# A nanobody against the probable chemoreceptor glutamine deamidase CheD

The starting design is a 125-residue nanobody that sits on CheD, from Bacteria division CPR2, mainly through its CDR3 loop. Every structure and binding outcome here is computed, not measured.

Target sequence: MESIEVGMGKLYIAEAPLTLSTSGIGSCIAVCLWSQATKIGGLAHVMLPKRPEGLANLTECDLRYSDVSIHLMVRELESRGVAKSGLIAKIVGGASMFPGLQARSQQMGQKNIEAVKQILEELKIPLSASEIGGTAGRAVSFDIANGIVTVRMTI

Starting nanobody: DVQLVESGGGLVQPGGSLRLSCAASGRTLSRYATGWFRQAPGKEREFVVAIRWGDNTYDAVSLEGRFTISRDNAKNTVYLQINSLRPEDTAVYYCASERVIFSIDPPFEGDYAYWGQGTLVTVSS

Backbone model:
């Protein structure tokens, strides 16, 4: 089964039977969108919550931000005939990698989780599964043929 | 199985023009990015030009706009028009197709998993 790696701040959309993978997920979020009807899906590896309002024009194409990446992924799916109403989401990540000493690191994972959930709710894309929070790093494999997301913990 | 077959190569004089074709089977080229690459003897393969979704095209700046890509969706074929040919354009020209239907990466960094066998272009002085 073919697999392709989606790096930090990157975004790919593929058809079955390709598998999209990403690793090194600490406080970042892997956002998987899937269409059962078309067997098309996308994976975005987002690093930051929503863009600050005062910086929106300066960061319009900055795919490190969850709002930039998720909106782009939905737009590109729709342009290829994938109905937004047929999408489901699965998300992985948002860990606190350095608890106790790095409050900003713990806050970033939680801020990313909250931002991604809010964006999906605003887009009316149901979150059908998640593996979020905690203190473990993760790797993800997203099988486009069946929509199954496999999570491996890196302790 | 995805197959890409290049044709149209040959011997041409400096200053001439040539059109290469890349016919595909096993996938619809309008849904995937297609690129042209070339490899001169003793050199690494290099990016020439690509076409992506929506007929967006991308070329290598060093080639000074002499290379133009186009697509005929009815024939499932991509073309490379080469103008103002120079001896340094002598190479085997390959077409290739990306594995994904969308990538944020620039086309010269794309994941081209499917390749044709190549067609030789010789520019003789």
């Amino acid at each position: 089964m073919e697999s392709i790696e989606v790096g930090m701040g990157k975004l790919y959309i593929a058809e079955a039977p390709l598998t999209l993978s990403t690793s090194g997920i600490g406080s970042c979020i892997a956002v998987c969108l899937w269409s059962q009807a078309t067997k098309i899906g996308g994976l975005a590896h987002v690093m930051l919550p929503k863009r600050p309002e005062g910086l929106a024009n300066l960061t319009e194409c900055d795919l490190r931000y969850s709002d930039v990446s998720i909106h782009l992924m939905v737009r590109e799916l729709e342009s290829r005939g994938v109905a937004k109403s047929g999408l489901i989401a699965k998300i992985v990540g948002g860990a606190s990698m350095f608890p106790g000493l790095q409050a900003r690191s713990q806050q970033m994972g939680q801020k990313n989780i909250e931002a991604v959930k809010q964006i999906l709710e605003e887009l009316k894309i149901p979150l059908s599964a998640s593996e979020i929070g905690g203190t473990a790093g993760r790797a993800v494999s997203f099988d486009i043929a069946n929509g199954i997301v496999t999570v491996r913990m890196t302790i | 199985d995805v197959q890409l077959v290049e044709s149209g190569g040959g011997l041409v004089q400096p200053g001439g023009s040539l059109r290469l074709s890349c016919a595909a089977s096993g996938r619809t080229l309008s849904r995937y990015a297609t690129g042209w690459f070339r490899q001169a003897p003793g050199k690494e393969r290099e990016f020439v030009v690509a076409i992506r979704w929506g007929d967006n095209t991308y070329d290598a700046v060093s080639l000074e706009g002499r290379f133009t890509i186009s697509r005929d969706n009815a024939k499932n074929t991509v073309y490379l028009q080469i103008n103002s040919l120079r001896p340094e354009d002598t190479a085997v020209y390959y077409c290739a197709s990306e594995r994904v239907i969308f990538s944020i990466d620039p086309p010269f960094e794309g994941d081209y998993a499917y390749w044709g066998q190549g067609t030789l272009v010789t520019v003789s002085s």

Numbering is sequential along each chain, with no antibody scheme. CDR3 runs along the target strand from Lys10 to Glu15, making backbone hydrogen bonds to it. In CDR1, Arg31 and Tyr32 meet target Glu15, while Trp53 in CDR2 lies against target Ser79 and Arg80. This design is the first running best, and each mutant is built on and compared with the running best.

## Mutant 1: I104L

Binder Ile104 touches target Lys10 and Leu63 and shares a backbone hydrogen bond with Leu11. The predicted effect of I104L is neutral, so it is not kept. Leucine gives up Lys10 and that bond but reaches target Leu72, as binder Phe102 now does too. Trp53 loses its hydrogen bond, and gains and losses may cancel.

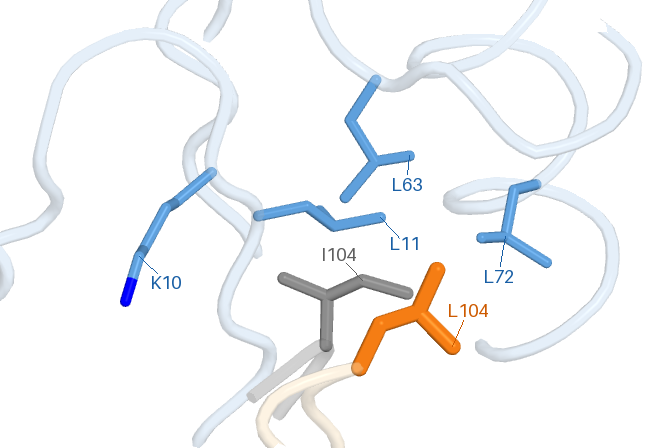
I104L near target Lys10, Leu11, Leu63 and Leu72, with the old side chain gray, the new one orange and target residues blue. Only one of the repeated predictions is pictured each time, with dashes for its possible hydrogen bonds; a bond that most other predictions lack is treated as absent in the text.

## Mutant 2: I101F

Binder Ile101 nestles among target Ile13, Ala14, Glu15, Ile40 and Arg80, its backbone bonded to Ile13 and Arg80. I101F is predicted to destabilize the complex severely. No reliable binding position emerges, perhaps because a rigid ring cannot fit this space.

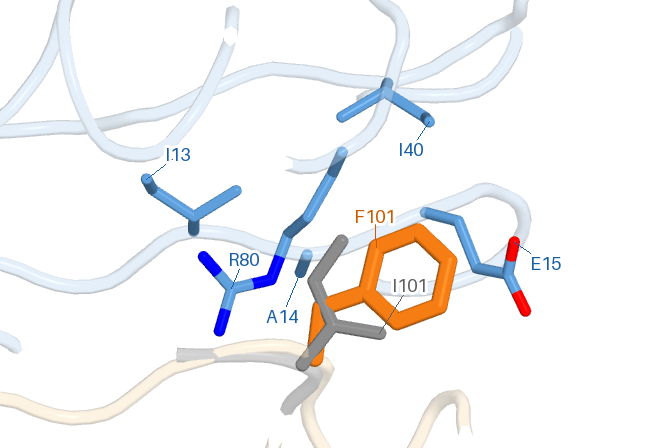
I101F with target Ile13, Ala14, Glu15, Ile40 and Arg80.

## Mutant 3: I101A, I104V, D105E

Binder Ile101 and Ile104 pair with the target strand, and Asp105 forms a salt bridge with target Lys10 and a hydrogen bond with Tyr12. These changes are expected to hurt badly, and the model cannot place the nanobody with confidence. Smaller hydrophobic side chains may leave gaps, and the longer acid may fit poorly.

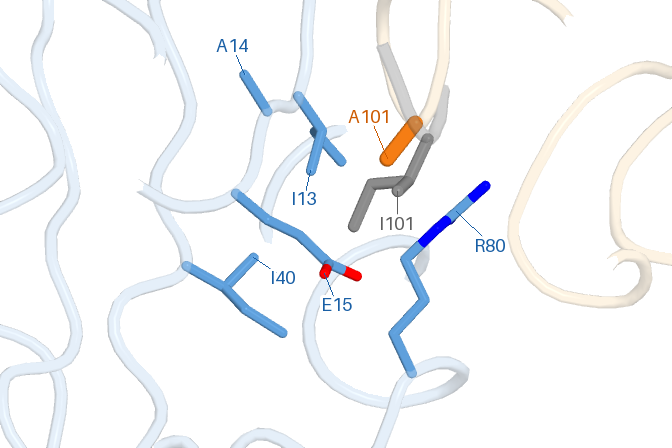
I101A with target Ile13, Ala14, Glu15, Ile40 and Arg80.

## Mutant 4: R99Y, I101L, F102P

Binder Arg99 touches target Glu2 and Ile4. Phe102 lies among target Leu11, Ile13, Glu76 and Arg80 and, like Ile101, bonds to the Ile13 backbone. The predicted effect is strongly negative, with no trustworthy pose. Proline lacks a backbone NH and could break the strand pairing, though the other changes may contribute.

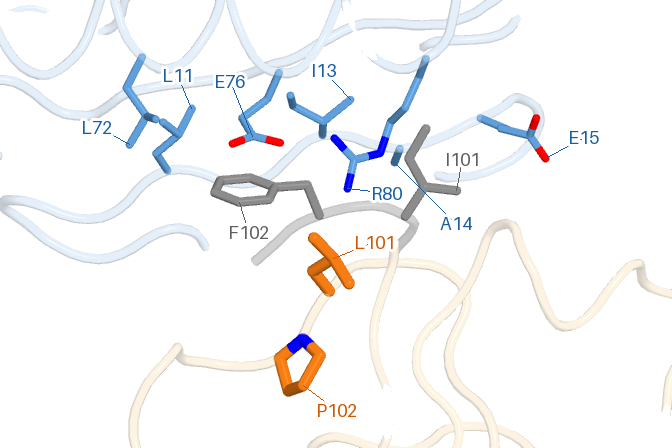
I101L and F102P overlaid on the earlier pose, near target Leu11, Ile13, Glu76 and Arg80.

## Mutant 5: S103E, D105T, D111N

Binder Ser103 rests against target Tyr12, Asp105 engages Lys10 and Tyr12, and Asp111 grazes Ile4. This mutant is predicted to weaken binding greatly. Its placement is uncertain, but threonine cannot keep the salt bridge, and glutamate may crowd the tyrosine.

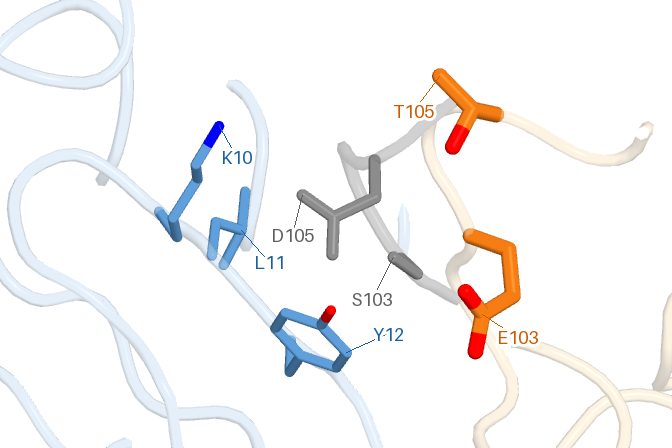
S103E and D105T with target Lys10, Leu11 and Tyr12.

## Mutant 6: W53F, R99H, F102L

Binder Trp53 contacts target Ser79 and Arg80, Arg99 meets Glu2 and Ile4, and Phe102 sits between strand and helix. A large destabilization is predicted, with no dependable complex. Leucine may fill the space at 102 less well than a ring, although that change is not isolated.

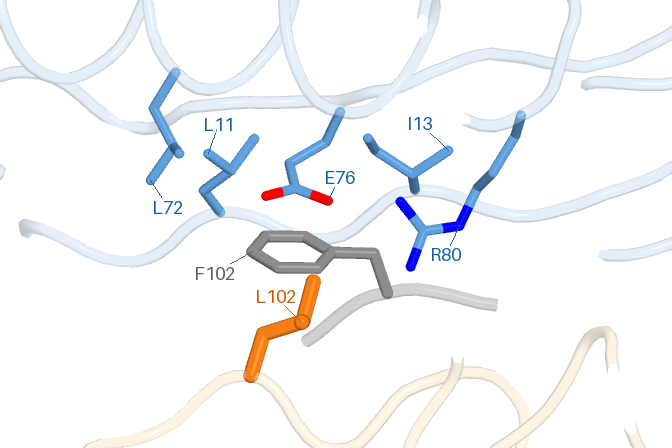
F102L overlaid on the earlier pose, with target Leu11, Ile13, Leu72, Glu76 and Arg80.

## Mutant 7: R99K, F102N, S103W

Binder Arg99 lies by target Glu2 and Ile4, Phe102 by Leu11 and Ile13, and Ser103 by Tyr12. Together the changes are expected to hurt considerably, leaving the pose unresolved. A polar amide among hydrophobic residues and a bulky ring in place of serine are both plausible causes.

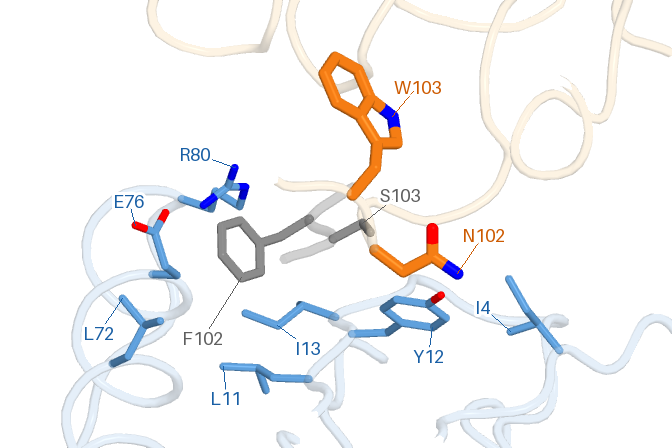
F102N and S103W overlaid on the earlier pose, near target Leu11, Tyr12, Ile13 and Leu72.

## Mutant 8: W53F, R99N, I104L

Binder Trp53 hydrogen-bonds to target Ser79, Arg99 touches Glu2 and Ile4, and Ile104 touches Lys10 and Leu63. The combination is predicted to strengthen binding and becomes the running best. Phe53 stays against Ser79 and Arg80 without the hydrogen bond, Asn99 keeps only Ile4, and Leu104 and Phe102 reach target Leu72. Since I104L alone is neutral, the gain probably needs at least one other change.

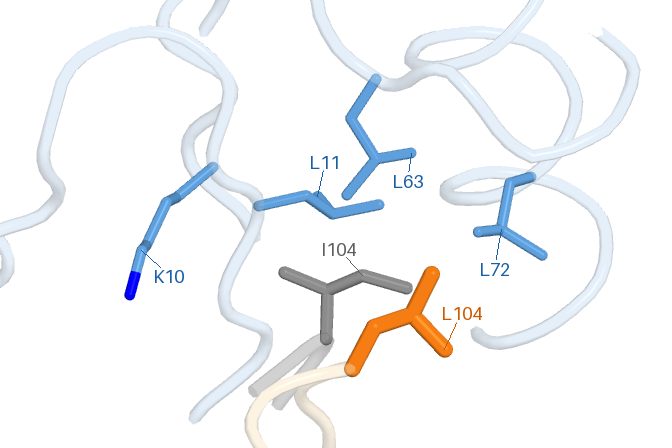
I104L with target Lys10, Leu11, Leu63 and Leu72.

## Mutant 9: F53Y, V100A, I101T

Binder Phe53 covers target Ser79 and Arg80, Val100 touches Ile4 and Tyr12, and Ile101 meets Ile13, Ala14 and Arg80. The predicted effect is sharply negative. No convincing pose forms, possibly because alanine and threonine offer the strand less hydrophobic surface.

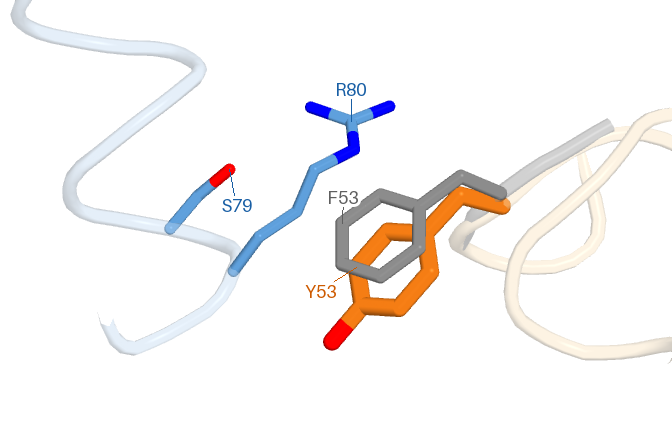
F53Y overlaid on the earlier pose, with target Ser79 and Arg80.

## Mutant 10: R31H, D105N, Y114N

Binder Arg31 and Asp105 form salt bridges with target Glu15 and Lys10 respectively, while Tyr114 brushes Glu2. These changes are predicted to weaken binding substantially. His31 hydrogen-bonds to Glu15 and Asn105 to Tyr12, but the salt bridges vanish and Asn114 makes no lasting contact. Lost charge pairing is the likeliest cause.

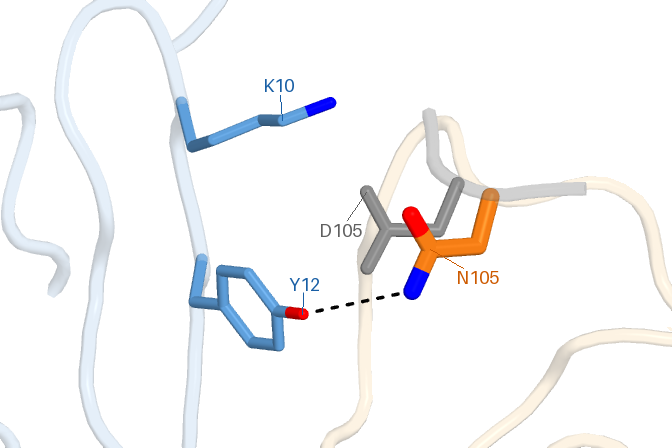
D105N with target Lys10 and Tyr12.

## Mutant 11: F53W

Binder Phe53 lies against target Ser79 and Arg80. Restoring tryptophan is expected to make no real difference, and the running best stands. Trp53 only skims Arg80, while Asp111 settles against target Ile4. Either ring seems acceptable, which points to R99N, perhaps with I104L, as the source of mutant 8's gain.

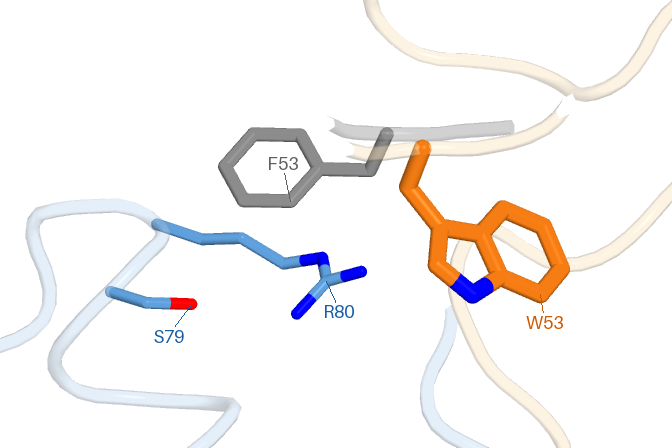
F53W with target Ser79 and Arg80.

## Mutant 12: R31N, N99K, L104I

Binder Arg31 pairs with target Glu15, Asn99 touches Ile4, and Leu104 meets Leu63 and Leu72. The predicted effect is negative. Lys99 gains a salt bridge to target Glu2 and Ile104 recovers its original contacts, but Asn31 hardly reaches Glu15. The new charge pair apparently cannot offset the losses, which include the Glu15 salt bridge.

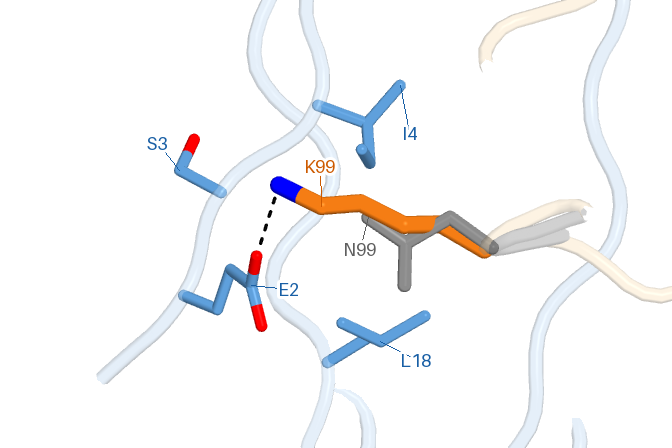
N99K with target Glu2, Ser3, Ile4 and Leu18.

## Mutant 13: F102Y, L104I, D105Y

Binder Phe102 and Leu104 share target Leu72, and Asp105 holds Lys10 and Tyr12. The mutant is predicted to destabilize the complex heavily, and its position cannot be trusted. Tyr105 removes the charge facing Lys10, and a hydroxyl at 102 may be hard to bury.

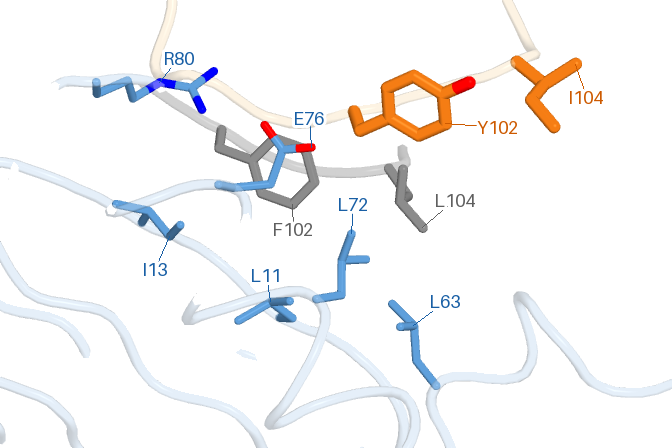
F102Y and L104I overlaid on the earlier pose, near target Leu11, Ile13, Leu63 and Leu72.

## Mutant 14: F53V

Binder Phe53 rests on target Ser79 and Arg80. F53V is expected to hurt, and valine makes only glancing contact with Arg80. So does the tolerated tryptophan, so contacts alone do not explain the apparent preference for a ring.

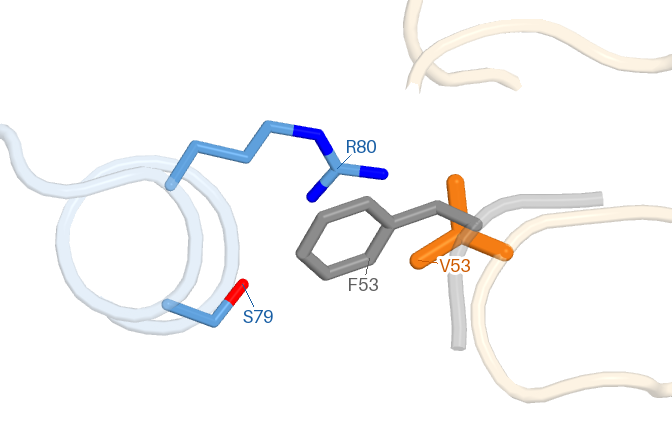
F53V with target Ser79 and Arg80.

## Mutant 15: N99G, V100F, Y114V

Binder Asn99 and Val100 touch target Ile4, Val100 also meets Tyr12, and Tyr114 grazes Glu2. Binding is predicted to weaken drastically, with no credible pose. Glycine may loosen the loop, or phenylalanine may be too large beside the strand.

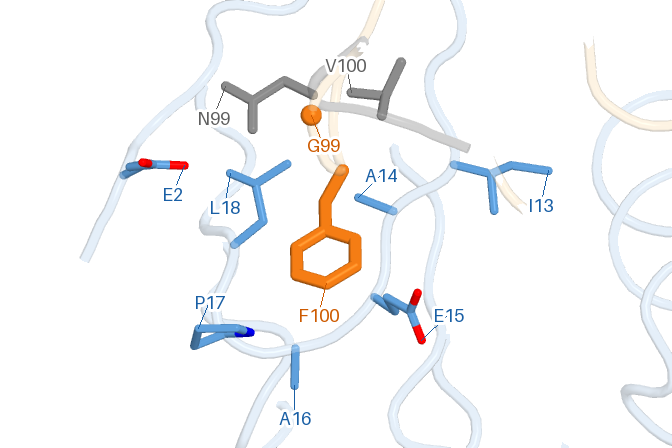
V100F and N99G overlaid on the earlier pose, near target Glu2 and Ile13 through Leu18.

## Mutant 16: F53W, N99P, V100I

Binder Phe53 contacts target Ser79 and Arg80, Asn99 contacts Ile4, and Val100 contacts Ile4 and Tyr12. This set is predicted to stabilize the complex and becomes the running best. Pro99 touches target Ile4 and now Leu18, Ile100 keeps Tyr12, and Trp53 skims Arg80. F53W alone is neutral, so the CDR3 changes are probably responsible, perhaps by adding hydrophobic contact and stiffening the loop.

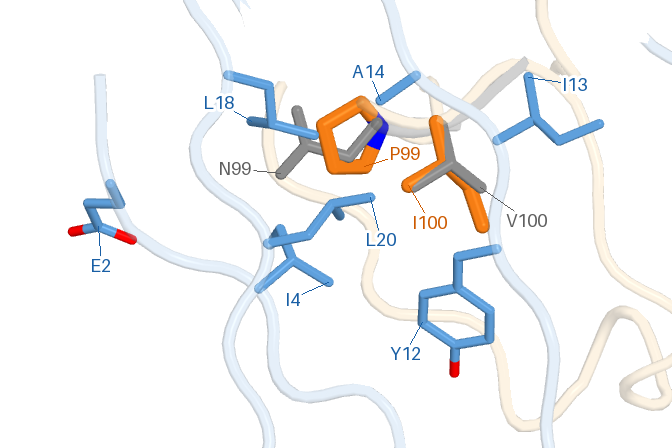
V100I and N99P near target Ile4, Tyr12, Leu18 and Leu20.

## Mutant 17: Y114G

Binder Tyr114 now just brushes target Met1. Y114G is expected to help, and it is kept. Glycine has no steady target contact, but Arg31 gains a hydrogen bond to the backbone of target Arg80. The benefit may be indirect, with removal of the ring letting the loops settle differently.

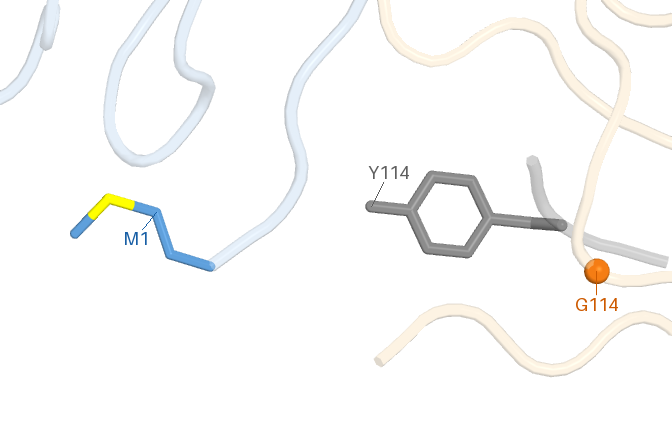
Y114G with target Met1.

## The final design

Mutant 17 is the overall best, differing from the start by R99P, V100I, I104L and Y114G. Its interface is modelled with confidence, and its predicted binding is far stronger than the starting design's.

Final nanobody: DVQLVESGGGLVQPGGSLRLSCAASGRTLSRYATGWFRQAPGKEREFVVAIRWGDNTYDAVSLEGRFTISRDNAKNTVYLQINSLRPEDTAVYYCASEPIIFSLDPPFEGDYAGWGQGTLVTVSS

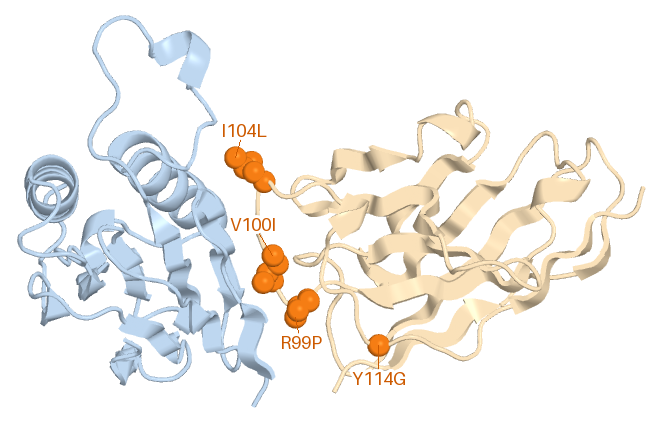
The final complex, with the target pale blue, the binder pale orange and side chains that differ from the start as orange spheres.

## What this target wants

The predictions favor a CDR3 that pairs with the target backbone at Ile13, through binder Ile101 and Phe102. These supply a branched hydrophobic side chain beside target Ala14 and a plain aromatic ring between strand and helix. Every mutant altering either fares far worse, though only I101F is tested alone.

Around this core, the predictions favor Pro99 against target Ile4 and Leu18, Ile100 and a small Ser103 against Tyr12, and leucine or isoleucine at 104 against Leu63. They also favor keeping binder Arg31 opposite target Glu15 and Asp105 opposite Lys10, with an aromatic ring at 53 and glycine at 114.

The changes to avoid are a bulky ring at 101, valine at 53 and, on evidence from combined changes, polar or smaller residues at 101 and 102 or loss of the charges at 31 and 105.